Tuning a minibinder against a Saprospira TetR regulatory protein

The binder covered a mostly helical surface of the TetR regulatory protein from Saprospira, where leucine, isoleucine, methionine and alanine side chains lay among charged and polar ones, beside a short acidic loop. All structures and binding changes described here were computed by a model, not measured.

Target sequence: MKKSAKTRQHIIETTAPIFNQQGYIGSSLTDLCQATGLSKGAIYGHFQNKEELALAAFNYNLRQLSQAIMKRVDAEDRASDKLAAILQFYQDYHHFAIPFGGCPILNLGIDAQGQHPQFLARVVEVIKKLENHIRRLILAAMQAGEFRPNLDEQKISRQIFSLLEGAIFMTLSLNNSQYLLDATDLAQEILRDCQLSPAPLQ

Starting binder, 86 residues: KSYQSHFLKAQYLHDFLDLEPEFAKYLAQAAEVYNEKDPKKQLKLAKKYLPKFKKKYKSVPDDPDAQLFMKTLIQFAEAVIEDAES

Modelled complex:
Amino acid sequence: MKKSAKTRQHIIETTAPIFNQQGYIGSSLTDLCQATGLSKGAIYGHFQNKEELALAAFNYNLRQLSQAIMKRVDAEDRASDKLAAILQFYQDYHHFAIPFGGCPILNLGIDAQGQHPQFLARVVEVIKKLENHIRRLILAAMQAGEFRPNLDEQKISRQIFSLLEGAIFMTLSLNNSQYLLDATDLAQEILRDCQLSPAPLQ
Amino acid sequence: KSYQSHFLKAQYLHDFLDLEPEFAKYLAQAAEVYNEKDPKKQLKLAKKYLPKFKKKYKSVPDDPDAQLFMKTLIQFAEAVIEDAES
């Protein structure tokens, strides 16, 4: 990696948790300089403005989230078990997310309101990709005979993703992990109802 | 069926890794194999594309994201061939 690319990556990796914890508005340039050990001029030698840096930081945070999800999913063989692994990741999310400031998708979505069309465009793209991941797993479970045929996989994926993101917001806002536990329980019930031979209630 | 999980992983990686646009064609080739209903045609396609995936993998030694993506496509194609020949 070239010297300037190493410096750019250092800035991204160091500022990414700050942006996720404090938000775009709440992350002053002074905070970013202190964290990186670099001057304002050095940072802006690599980024045209704070928005470009914030998007790069978001992409880094998203990569950490998406890799953590993939690690859980890739450990399972059956599509239905992969879906369960996603729910288990979110069930554990309150242990990881509260000290790190929550979901980067929610956080950038809040920052996008009214002023940052590039933030909104990126959030919309990422939401679609995450919903599609769930949708593809439901389709795979249908094709494997694990789930009933003729499910509305697109509707179910929207229901599950909306439920989880809403519960993350409530958990962090109220400092109460019961919202995530209740939401993952409901999502598990939705998926149980999809099974070709639903498991008995416990 | 074992190859289904490799293809799903490849789709996920293509969505979330920072890959150059040229890698979209390799996912499209893998999708052609995955969606082929005739097992004999599917095997033929997997054997056609596997060397191309291996060649691309070798051409990106300094790009860990591209390596992971291409390795996943190699694993997918190999799983299709193994399934058809077992």

The binder leaned mainly on its first helix. Its Y12 and F16 lay against the target around S66, while its K9 and D15 formed salt bridges with target D74 and R136. Each step mutated the incumbent, meaning the best design so far, and was judged against it.

The first step combined H6F and Y12F in helix 1. Put simply, the pair was predicted to make the binder stick more tightly, and it became the incumbent. Position 6 had no lasting target contact before or after. F12 gave up the tyrosine's hydrogen bond to the backbone of target S66, kept its packing against S66, M70 and H133, and added I69. Binder K1 also picked up target D74 and D77. A plain aromatic ring may suit the greasy I69 and M70, but neither mutation was tested alone.

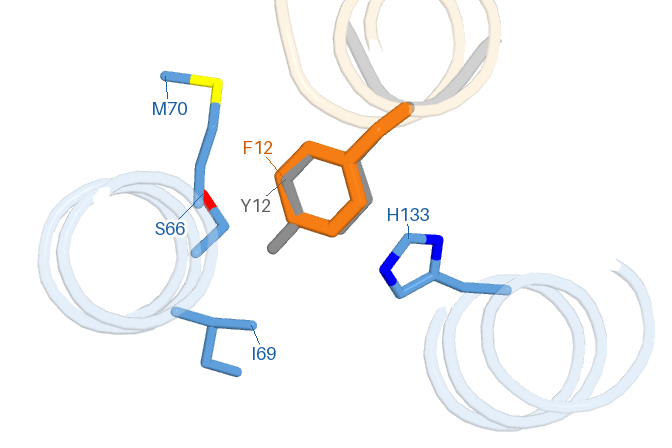
Y12F beside target S66, I69, M70 and H133, with the old side chain gray, the new one orange and target residues blue. Each close-up shows one of several predicted models, with close polar atoms joined by dashes; a bond that most other predictions lack is treated as absent in the text.

Next came D15Q in helix 1 and L17W in the following loop. The modeling suggested that they loosened binding greatly. D15 had bridged to target R136 and rested against K129, whereas L17 had only grazed R63. The mutant could not be placed reliably on the target. Losing the negative charge was a plausible cause, though the bulky tryptophan could also have been responsible.

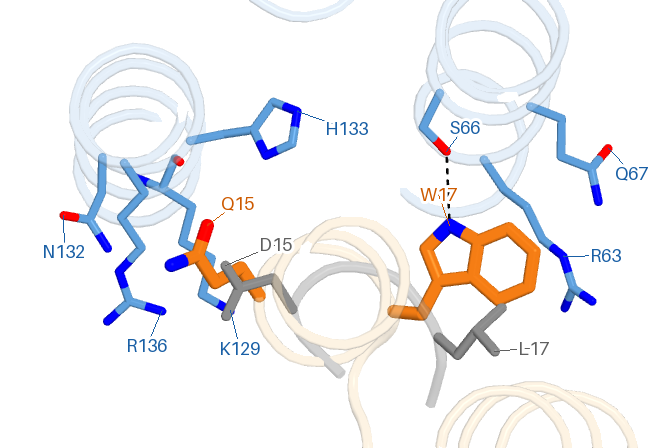
D15Q and L17W with target residues including R63, K129 and R136.

K1Y and Q4V, at the binder's N-terminal end, came out as a probable impairment of predicted binding. K1 had made a salt bridge with target D74 and a hydrogen bond to its backbone; the uncharged tyrosine merely brushed D77. Valine, lacking glutamine's reach and amide, lost the hydrogen bond to the backbone of target A140. Binder S2 and L8 also lost contacts, so the damage may have been shared.

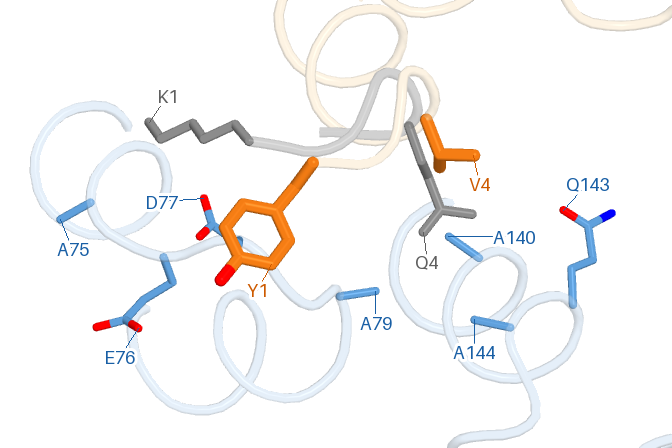
K1Y and Q4V with target residues including D77, A140 and Q143.

With S5A and K9R in helix 1, the computed interface was likely far worse than the incumbent's. S5 had hydrogen bonded to target K82, and K9 had paired with D74. Alanine removed the hydroxyl, while arginine kept the charge in a larger, flatter group. No trustworthy bound arrangement emerged to show which mattered.

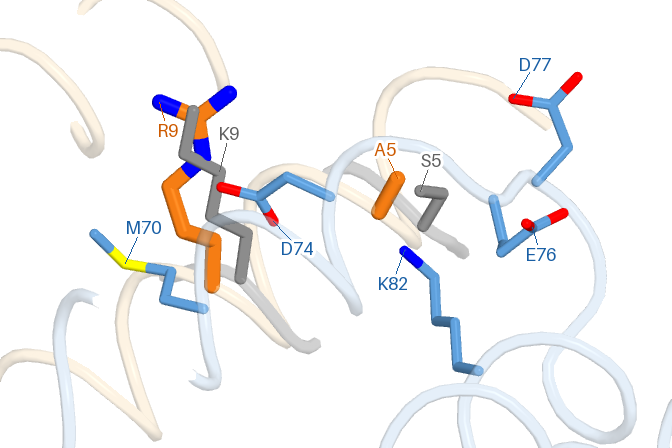
S5A and K9R near target M70, D74, D77 and K82.

Upon F12H, the complex was predicted to form far less readily. F12 had nestled among target S66, I69, M70 and H133, but the histidine mutant found no convincing fit. Since both tyrosine and phenylalanine had packed here, the smaller, more polar ring probably matched this partly hydrophobic patch poorly.

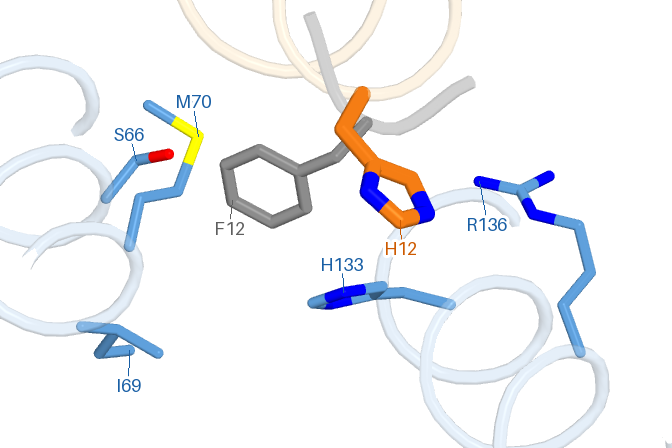
F12H among target S66, I69, M70, H133 and R136.

The next step was L8Q, in helix 1. Honestly, this mutant looked like a long stride backward in the model. Leucine had packed against target R136, L137 and A140, which glutamine only skimmed, and binder K1 let go of target D74 and D77. An amide was probably a poor substitute for branched hydrocarbon against L137 and A140.

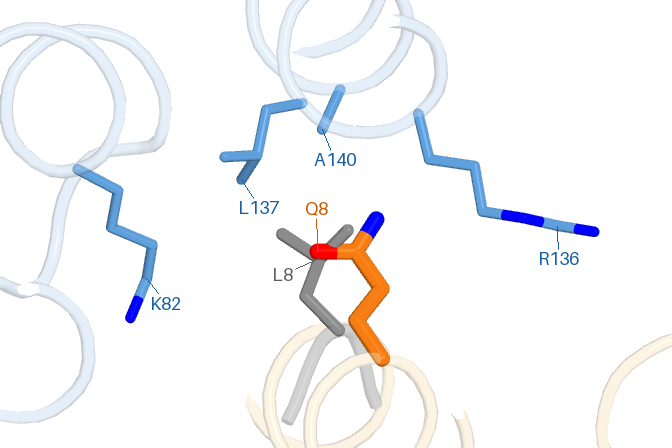
L8Q beside target K82, R136, L137 and A140.

In short, Q4I was expected to leave the binder sticking about as before, and the incumbent stayed. Glutamine had packed against target A140 and hydrogen bonded to its backbone. Isoleucine hardly reached that residue, and binder L8 slipped off target L137. These contacts seemed dispensable, hinting that K1Y had been the costlier partner of Q4V, although valine and isoleucine need not behave alike.

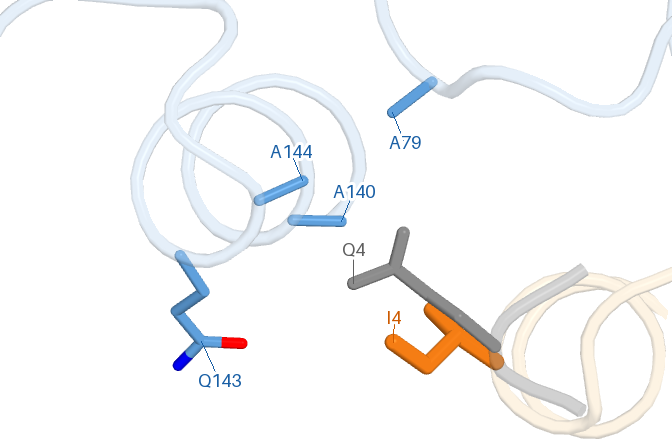
Q4I near target A79, A140, Q143 and A144.

The modeled complex suggested that S2Y, in the N-terminal loop, loosened binding sharply. Serine had hydrogen bonded to target D77 through both backbone and side chain. Tyrosine kept no stable contact, and neighboring K1 lost its hold on target D74 and D77. A small polar residue may have let this end of the binder sit close to the acidic loop.

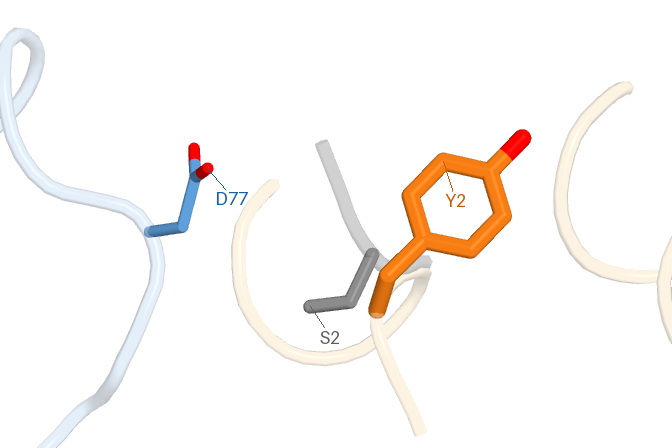
S2Y next to target D77.

For Q11R, in helix 1, the prediction was a probable impairment, and a large one. Both side chains lay against target R136, but arginine brought a positive charge close to another, making repulsion a reasonable explanation. Binder K1 again came away from target D74 and D77, and new packing between binder L17 and target R63 did not compensate.

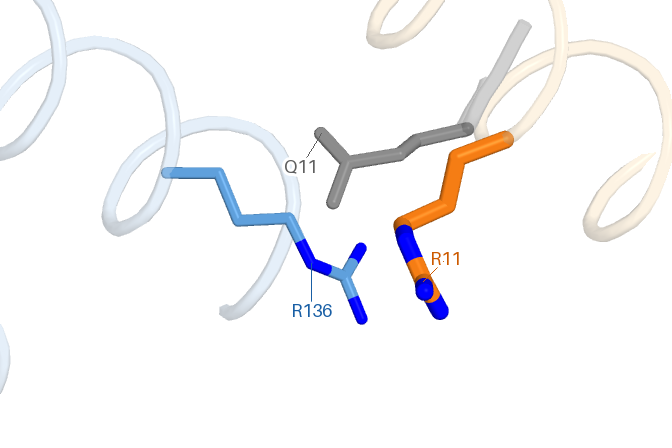
Q11R next to target R136.

With Q11D, the computed interface was likely about equal to the incumbent's, and the mutation was not kept. Aspartate retained the packing against target R136 and added a salt bridge to it. Meanwhile, binder Q4 and L8 lost their packing against target A140 and L137, respectively, which may have offset the attraction. A new salt bridge did not guarantee a gain.

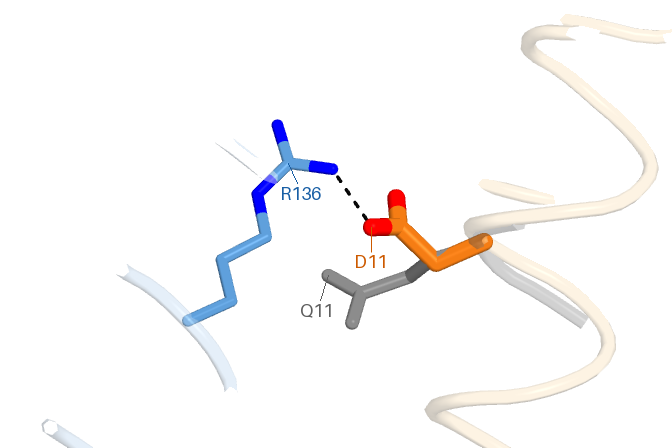
Q11D next to target R136.

Upon L8F and Q11E together, the complex was expected to form less readily. F8 kept only target R136 among leucine's partners, and E11 traded packing against R136 for a salt bridge. The binder shifted: its D15 gained bonds to target K129 and H133, and its F16 reached H133, while its K1 and S2 lost bonds to D74 and D77. The larger ring may have displaced the helix, but its effect could not be separated from the glutamate's.

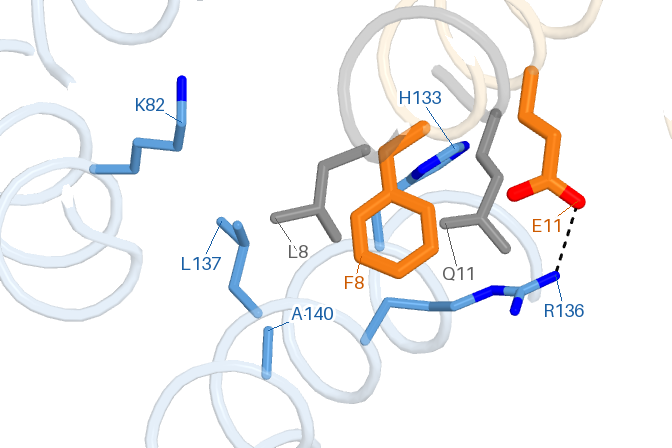
L8F and Q11E with target K82, H133, R136, L137 and A140.

Frankly, the mutant carrying K1M and Q11L looked like a major setback for predicted binding. L11 still lay against target R136, but methionine, lacking lysine's charged amine, lost the bonds to D74. Binder S5 switched from target K82 to the backbone of D77, and binder Q4 and L8 lost some packing. This again suggested a role for K1 without isolating it.

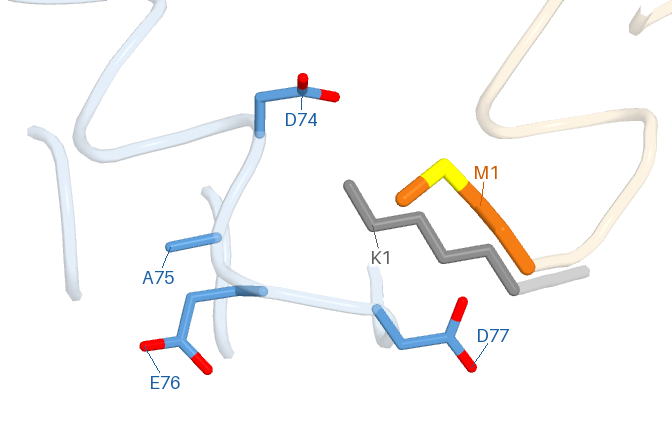
K1M beside target D74, A75, E76 and D77.

Put simply, L8E was predicted to make the binder stick less tightly. Leucine's packing against target R136, L137 and A140 gave way to glancing contact with K82, L137 and A140, with no salt bridge despite the positive charges nearby. Binder Q4 lost its packing against target A140, while binder L17 settled against R63. As with glutamine, a polar tip seemed ill suited to this site.

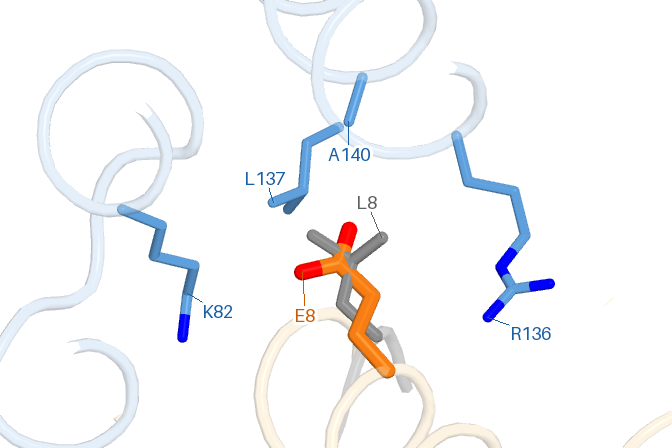
L8E beside target K82, R136, L137 and A140.

The modeled complex suggested that Y3K, early in helix 1, tightened binding, and this mutant became the incumbent. Neither tyrosine nor lysine made a persistent contact with the target, and the only other change was that binder K1 stopped packing against target D77. The contacts did not explain the gain.

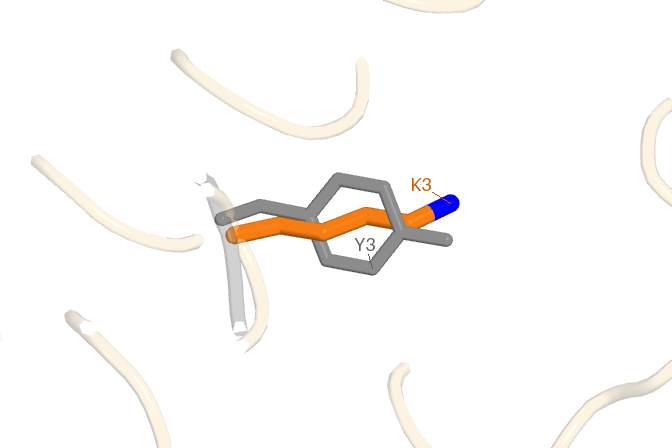
Y3K, with no target residue close enough to be drawn.

F16K and L17R, where helix 1 met the following loop, were a probable severe impairment in the model. F16 had packed against target L62, S66, K129 and L130, while L17 had only brushed R63. The mutant had no dependable placement. It may have suffered from losing the ring against the target's leucines, from bringing positive charges toward R63 and K129, or from both.

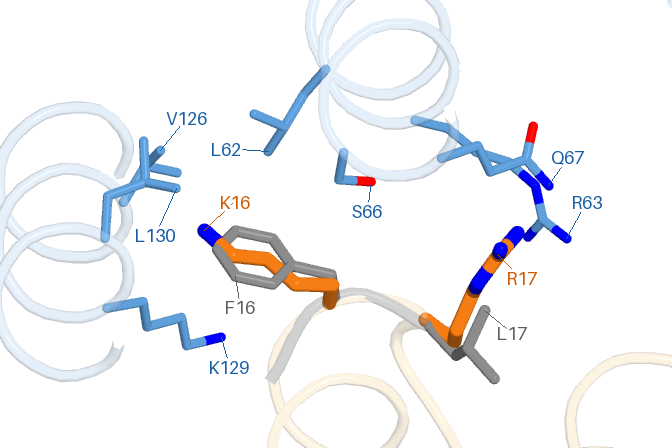
F16K and L17R laid onto the earlier design's pose, near target L62, R63, S66, K129 and L130.

The best design overall carried Y3K, H6F and Y12F. It was predicted to bind far better than the starting design, with a confidently modeled interface.

Final sequence: KSKQSFFLKAQFLHDFLDLEPEFAKYLAQAAEVYNEKDPKKQLKLAKKYLPKFKKKYKSVPDDPDAQLFMKTLIQFAEAVIEDAES

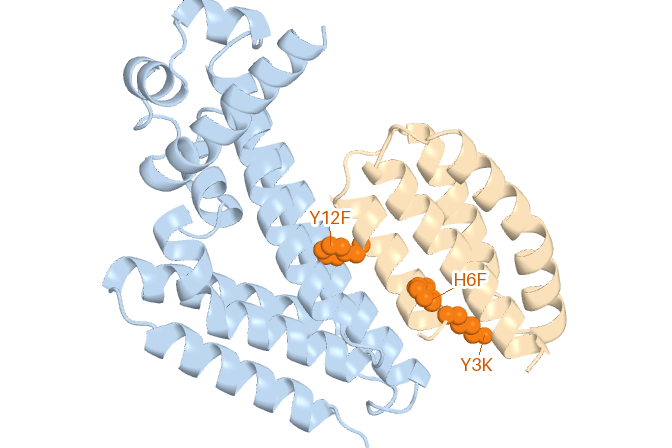
The whole final complex, with the target pale blue, the binder pale orange and side chains that differ from the start as orange spheres.

Taken together, the predictions favored a hydrophobic stripe along the binder's first helix: leucine at 8 against target L137 and A140, phenylalanine at 12 against I69 and M70, and phenylalanine at 16 against L62 and L130. Around it they favored matched polar partners, with binder K1 and K9 at target D74, a small S2 at D77, S5 at K82 and an acidic D15 at R136. The evidence for positions 1, 5, 9, 15 and 16 came only from paired mutations. Binder Y34 and D65 also met target Q143 and R63, but were never varied.

Position 4 tolerated isoleucine and position 11 aspartate, while lysine at 3 helped for reasons unseen. The predictions disfavored polar replacements within the stripe, a bulky ring at position 2, a positive charge facing target R136, and variants that pulled the binder's N-terminus away from target D74.